User: The target is a MoaD-related protein from Thermoplasma: MRCVQMDVTVKYFAYYRERVGKDSEKIQLDQGKRISDLIDMLMARYPGIFNEKNLFVARNYRYADRGEALSDGDVVAIMPHVSGG

The starting minibinder is: DPLSPAERRAHLIALKGLKEFAKDAAKHHPNDAEERRATFDTVKRGLKALSRSIKEIGKKQILEFLKKYPQFLEFKDELLAV

Folding the sequences together gives this model.
């Protein structure tokens, strides 16, 4: 039996947009996945673009920690940032 | 403490991304004041991590951004104090 799927929209900023070649895209995930799962999928899809240590992530225009759960219809913004230490 | 050339490039790249995010967020301006505050807090969080490069780039870019996206004008003083 298939898991229930959800769609999130990923928006890319700065050189992530340039390197991916898209402003945004829809990504399909199983229900119950988190932002860390989405990041893993993007790193596999686009090897060599994303630096896991230097990501700033917002879910629905609010800062989001990688353990935060995703919901169908979420908008996830991903941008390069600097390591905070 | 001056930034190294590599740190400076990384900070400028991050600042560009944060500015682009803020522009996108302004286009999705919610009517609810709490949602506007949460969006602003997200931008502010990113800017605090970049405080060195903001000082180098100057406050003129922040003020120019605020002219284009008046949704953030209510937070002008907090932005300029970062």
């Amino acid at each position: 039996m298939r898991c229930v799927q959800m769609d999130v929209t990923v928006k890319y900023f700065a050189y992530y947009r340039e390197r991916v070649g898209k402003d945004s895209e829809k990504i399909q995930l199983d229900q119950g996945k988190r932002i860390s799962d989405l990041i893993d999928m993007l790193m596999a899809r686009y090897p060599g673009i994303f630096n896991e240590k230097n990501l700033f992530v917002a879910r629905n225009y609010r800062y989001a920690d990688r353990g935060e759960a995703l919901s169908d219809g979420d908008v996830v913004a991903i941008m390069p940032h600097v390591s905070g230490g | 403490d001056p930034l190294s050339p590599a740190e400076r490039r990384a900070h400028l790249i991050a600042l560009k991304g944060l500015k682009e995010f803020a522009k996108d967020a302004a286009k999705h301006h919610p009517n609810d004041a709490e949602e506007r505050r949460a969006t602003f807090d997200t931008v502010k969080r990113g800017l605090k991590a970049l405080s060195r490069s903001i000082k180098e780039i100057g406050k003129k870019q922040i003020l120019e951004f605020l002219k284009k996206y008046p949704q953030f004008l209510e937070f002008k003083d907090e932005l300029l104090a970062v």

Where do they meet?

Advisor: Every structure and binding effect here is computed, not measured. The binder's first two helices cover target strand residues Phe13, Phe56, Ala58, Ala77 and Met79. Around these lie the target's charged Lys11, Arg17 and Glu18, and its loops bearing Tyr61, Arg62, Tyr63, His81 and Val82.

User: Binder Asp24 forms a salt bridge with target Lys11, rests on Phe13 and hydrogen-bonds to Tyr61; binder Glu35 grazes target Arg62. Does D24L/E35Q hurt or help binding?

Advisor: It is predicted to hurt. Leu24 lies against target Lys11 and Phe13, while Gln35 makes no lasting contact. Leucine can form neither the salt bridge nor the hydrogen bond, which probably contributes.

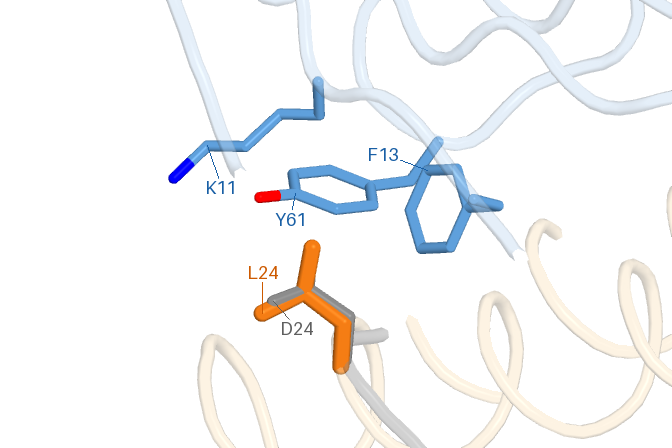
D24L beside target Lys11, Phe13 and Tyr61, with the old side chain gray, the new one orange and target residues blue. Only one of the repeated predictions is pictured each time, with dashes for its possible hydrogen bonds; the text counts only contacts that most of the models share.

User: Binder His11 touches target Val82, and binder Ala14 touches target His81. Is binding impaired by H11V/A14Y?

Advisor: Yes, predicted binding is severely impaired, and the binder cannot be placed reliably. Tyrosine may be too bulky for alanine's space, though either replacement could be responsible.

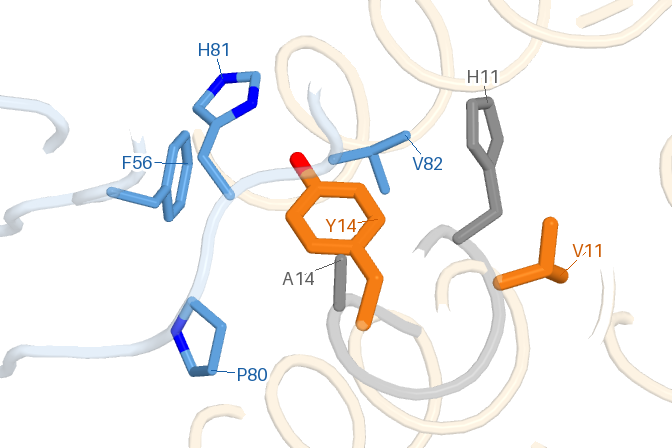
A14Y and H11V near target Phe56, Pro80, His81 and Val82.

User: Binder Ile13 meets target Tyr15 and Pro80; binder Phe21 nestles among target Phe13, Ala58, Tyr61, Ala77 and Met79. True or false: I13L/F21Y would outperform the start.

Advisor: False, the two are predicted to roughly tie, so the start remains the current lead. Both residues keep their partners, and Tyr21 adds a hydrogen bond to target Tyr61's backbone. Contacts lost with target His81 may offset that.

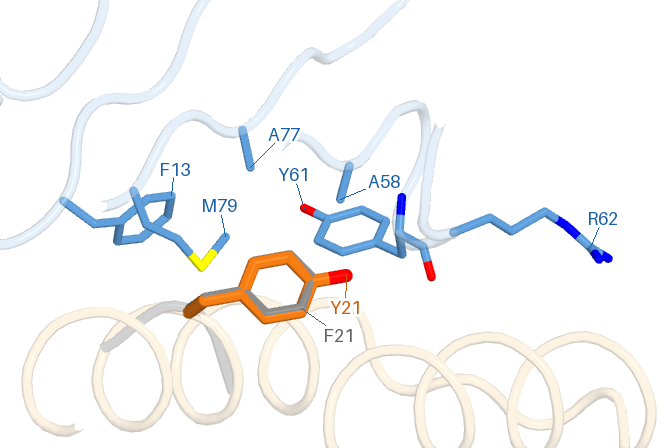
F21Y among target Phe13, Ala58, Tyr61 and Met79.

User: Binder His28 leans on target Tyr61. Say whether replacing it along with binder Ile13 and Glu35, as I13A/H28R/E35K, hurts or helps.

Advisor: It helps predicted binding, and this candidate becomes the current lead. Ala13 still touches target Tyr15, Lys35 reaches target Tyr61, and Arg28 sits near the like-charged target Lys11. Binder Leu18 now meets target Phe56, and binder His29 hydrogen-bonds to target Tyr61. The helices may settle better, but no single replacement can be credited.

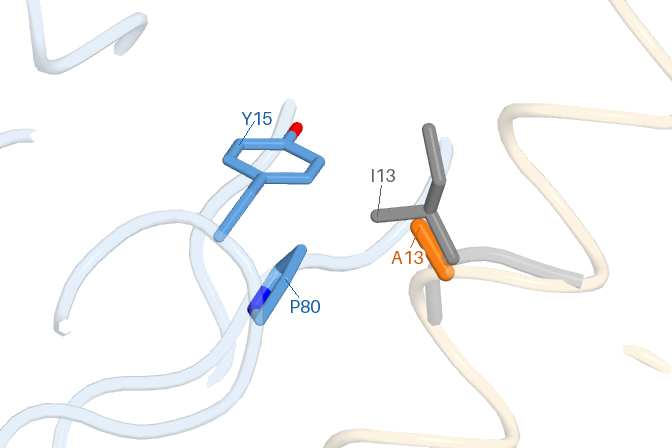
I13A beside target Tyr15 and Pro80.

User: Binder Lys35 now lies on target Tyr61, while binder Arg52, in the third helix, has no stable partner. Is binding impaired by K35M/R52Q?

Advisor: No, predicted binding is preserved, and the current lead stays. Met35 also lies on target Tyr61, and Gln52 just brushes target Gly84. Position 35 apparently does not require a positive charge.

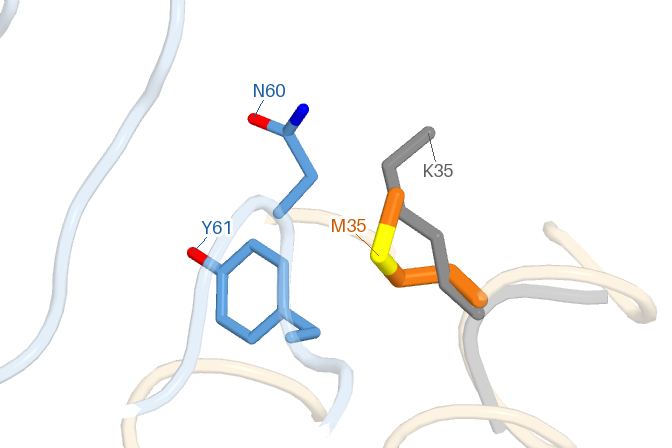
K35M beside target Asn60 and Tyr61.

User: In the binder's first helix, Leu18 contacts target Phe56 and Ala25 contacts target Tyr61. True or false: L18G/A25R would outperform the current lead.

Advisor: False, it is predicted to underperform badly, with no dependable binding arrangement. Glycine removes a hydrophobic side chain and can loosen a helix, while arginine may crowd target Tyr61.

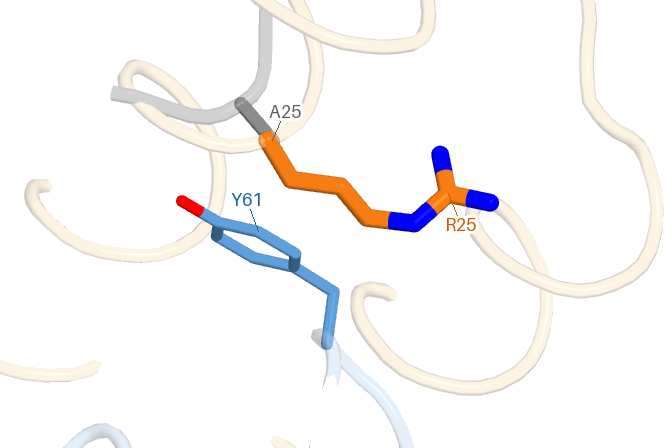
A25R beside target Tyr61.

User: Binder Phe21 occupies the hydrophobic patch, and binder Arg45, in the second helix, lies along target Tyr63. Does F21V/R45F hurt or help?

Advisor: It hurts greatly in the prediction, which yields no trustworthy complex. Valine is probably too short to cover the patch, although Phe45 may share the blame.

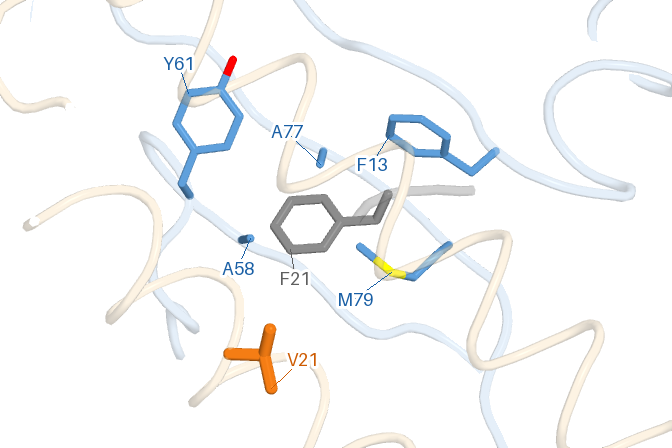
F21V laid onto the earlier design's pose, among target Phe13, Ala58, Tyr61, Ala77 and Met79.

User: Binder Ala13 touches target Tyr15, and binder Arg45 target Tyr63. Binder Glu20 pairs with target Arg17, rests on target Phe13 and hydrogen-bonds to target Ala14's backbone. Is binding impaired by A13R/E20F/R45V?

Advisor: Yes, modelled binding is heavily impaired, and the placement is uncertain. Phenylalanine cannot reproduce glutamate's polar bonds, one plausible cause among these simultaneous changes.

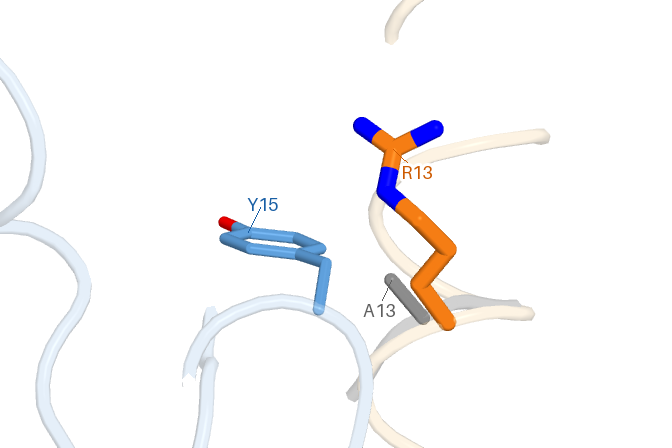
A13R laid onto the earlier design's pose, beside target Tyr15.

User: On the binder, Phe21 covers the patch, Arg28 is near target Lys11, and Ala38 touches target Tyr61 and Arg62. True or false: F21W/R28K/A38E would outperform the current lead.

Advisor: False, it is expected to fall far behind. Trp21 keeps the patch and reaches target Arg62. Lys28 touches target Tyr61 but remains near Lys11, and Glu38 meets target Arg62 without a salt bridge. Binder Lys16 loses its salt bridge to target Glu18, and binder Thr42 its hydrogen bond to target Tyr61, so added bulk may displace the helices.

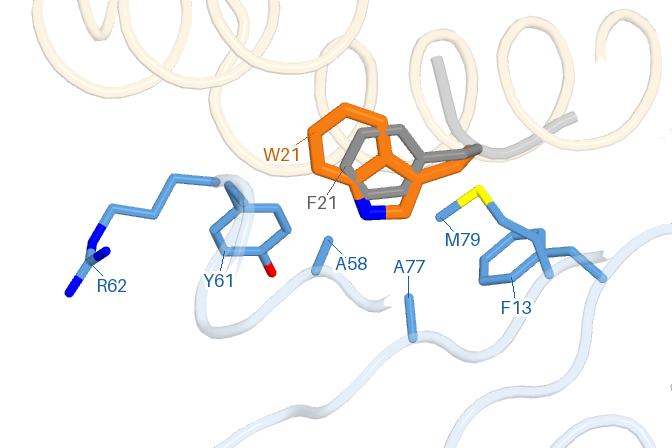
F21W among target Phe13, Tyr61, Arg62 and Met79.

User: Binder Lys35 and Arg45 rest on target Tyr61 and Tyr63, respectively. Say whether K35H/R45Y hurts or helps.

Advisor: Neither, as predicted binding is about level; the current lead stays. His35 keeps target Tyr61, and Tyr45 spans target Phe56 and Tyr63. Tyrosine's flat ring seems able to stand in for arginine against these aromatics.

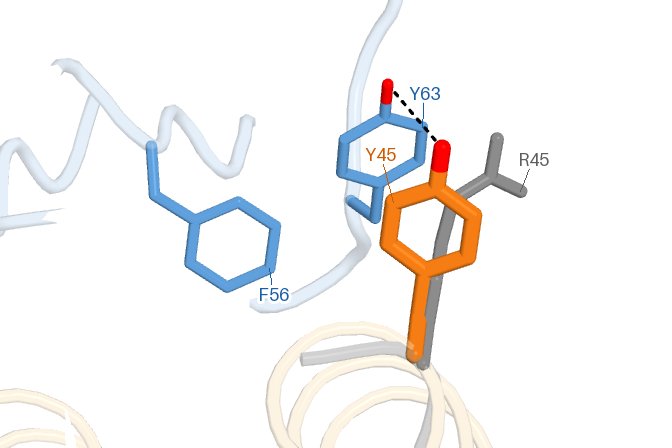
R45Y beside target Phe56 and Tyr63.

User: Binder Ala13 meets target Tyr15. Binder Gly17 skims target Phe13, Ala14, Met79 and Pro80, and binder Gly46 skims target Phe56. Is binding impaired by A13Y/G17L/G46M?

Advisor: Yes, predicted binding drops sharply, with no convincing placement. Each replacement enlarges a small residue facing the target, which probably stops the helices from approaching closely.

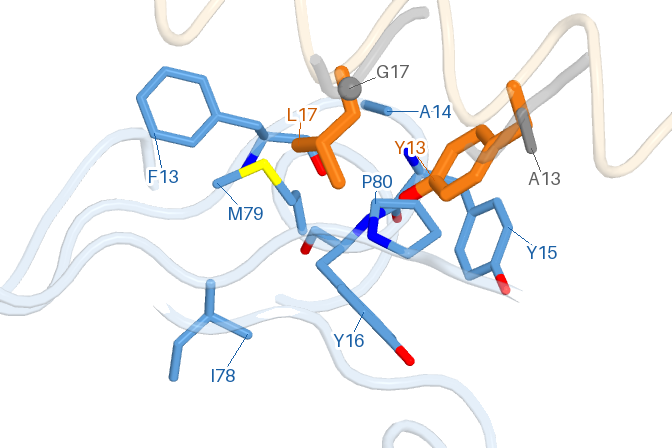
A13Y and G17L laid onto the earlier design's pose, near target Phe13, Ala14, Tyr15, Met79 and Pro80.

User: Binder loop residue His29 touches and hydrogen-bonds to target Tyr61, and binder Arg45 meets target Tyr63. True or false: H29M/R45W would outperform the current lead.

Advisor: False, it is predicted to do much worse, without a reliable bound structure. Tryptophan may be too large here, and methionine gives up the hydrogen bond, though other candidates lose that bond harmlessly.

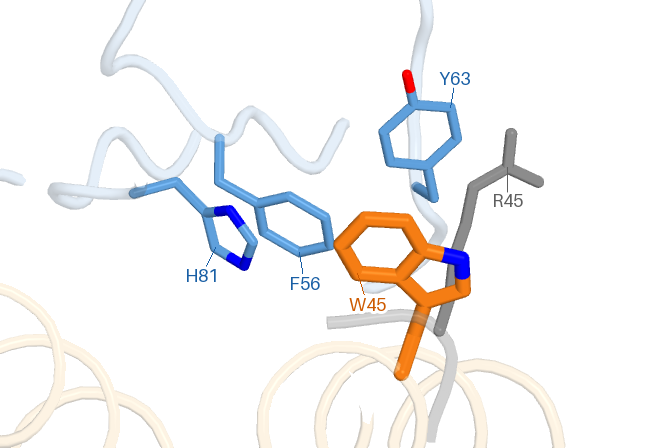
R45W laid onto the earlier design's pose, near target Phe56, Tyr63 and His81.

User: Take binder Phe21 on the patch and binder Arg45 on target Tyr63 again. Does F21I/R45F hurt or help?

Advisor: It hurts predicted binding severely, leaving the complex uncertain. Branched isoleucine may substitute poorly for a flat ring, but this candidate and the valine one share R45F, so the causes cannot be separated.

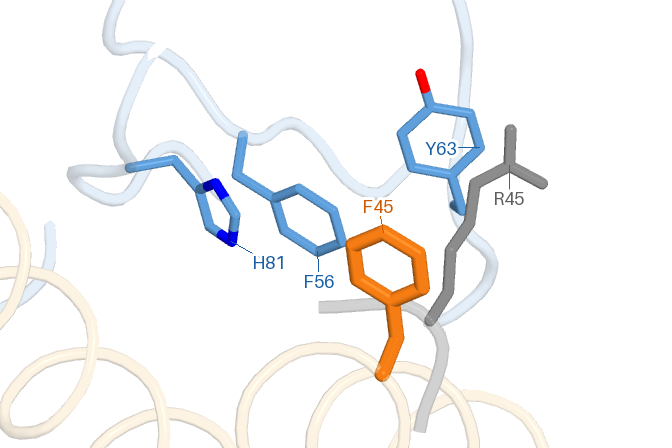
R45F laid onto the earlier design's pose, near target Phe56, Tyr63 and His81.

User: Binder Lys19, in the first helix, has no consistent target contact, and binder Arg28 neighbors target Lys11. Is binding impaired by K19I/R28H?

Advisor: Not at all; predicted binding is greatly enhanced, making this the current lead. Ile19 has no regular partner either, and the restored His28 only grazes target Lys11. Binder Asp24 now presses against that lysine and regains its hydrogen bond to target Tyr61, whose backbone also bonds to that of binder Thr39. Relief of charge repulsion is a plausible reason. The contacts do not explain any contribution from Ile19.

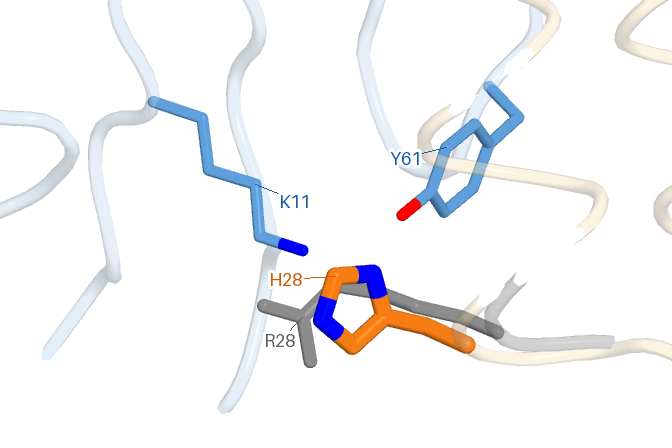
R28H beside target Lys11 and Tyr61.

User: Binder Leu18 touches target Phe56, and binder Arg37 brushes target Arg62. True or false: L18V/R37M would outperform the current lead.

Advisor: False, they are predicted to be about even, so neither replacement is kept. Val18 still reaches target Phe56, and Met37 has no lasting contact. A smaller hydrophobic residue seems sufficient at position 18.

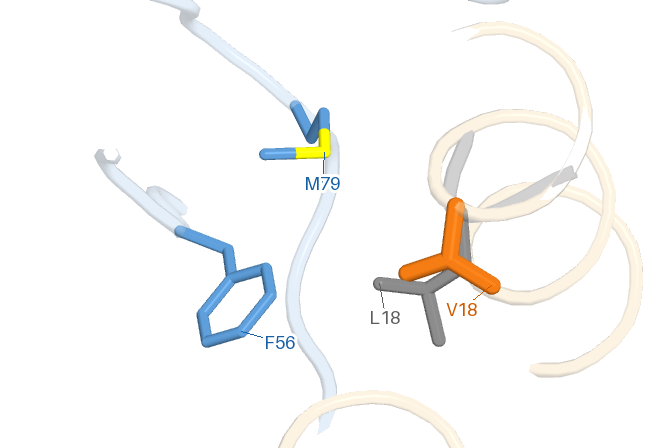
L18V beside target Phe56 and Met79.

User: Binder Phe21 sits on the patch, binder Lys35 on target Tyr61, and binder Arg45 now on target Phe56 and Tyr63. Say whether F21Y/K35M/R45A hurts or helps.

Advisor: It is predicted to hurt greatly. Tyr21 bonds to target Tyr61's backbone but leaves Phe13, Met35 keeps target Tyr61, and Ala45 loses touch with the target. Binder Asp41 also loses its salt bridge to target Arg62. Since F21Y and K35M each appear in earlier ties, R45A is the likeliest cause, though it is not tested alone.

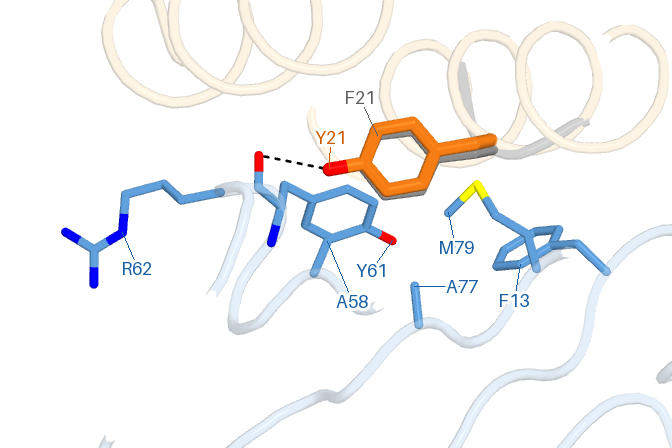
F21Y among target Phe13, Ala58, Tyr61, Arg62, Ala77 and Met79.

User: Which design is best overall?

Advisor: The K19I/R28H candidate, predicted to bind far better than the start. With His28 restored, its net changes are I13A/K19I/E35K: DPLSPAERRAHLAALKGLIEFAKDAAKHHPNDAEKRRATFDTVKRGLKALSRSIKEIGKKQILEFLKKYPQFLEFKDELLAV

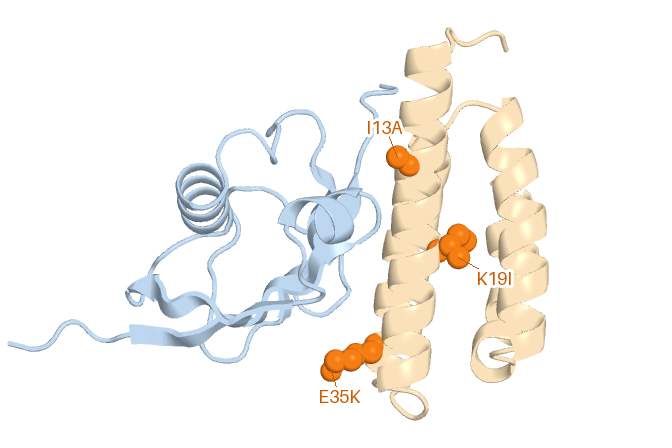
The final complex, with the target pale blue, the binder pale orange and the side chains changed by I13A/K19I/E35K as orange spheres.

User: What does this target want from a binder?

Advisor: The predictions favor phenylalanine at binder position 21, on the target's Phe13, Ala58, Tyr61, Ala77 and Met79 patch, with tyrosine tolerated in one combination. They favor arginine or tyrosine at binder position 45, against target Phe56 and Tyr63, and leucine or valine at 18. Binder position 35 accepts lysine, methionine or histidine against target Tyr61.

Around that core, they favor complementary charges: binder Lys16, Glu20, Asp24 and Asp41 opposite target Glu18, Arg17, Lys11 and Arg62, respectively. Binder Thr42 adds hydrogen bonds to the target loop's backbone, and the best design combines isoleucine at binder position 19 with histidine rather than arginine at 28.

Because the replacements come in groups, the warnings are inferences. The predictions disfavor bulk at the binder's small residues Ala14, Gly17, Ala25, Ala38 and Gly46, large side chains such as arginine or tyrosine at 13, loss of the acids at 20 and 24, and tryptophan or branched aliphatics at 21. At 45, alanine, valine, phenylalanine and tryptophan appear only in candidates predicted to bind far worse.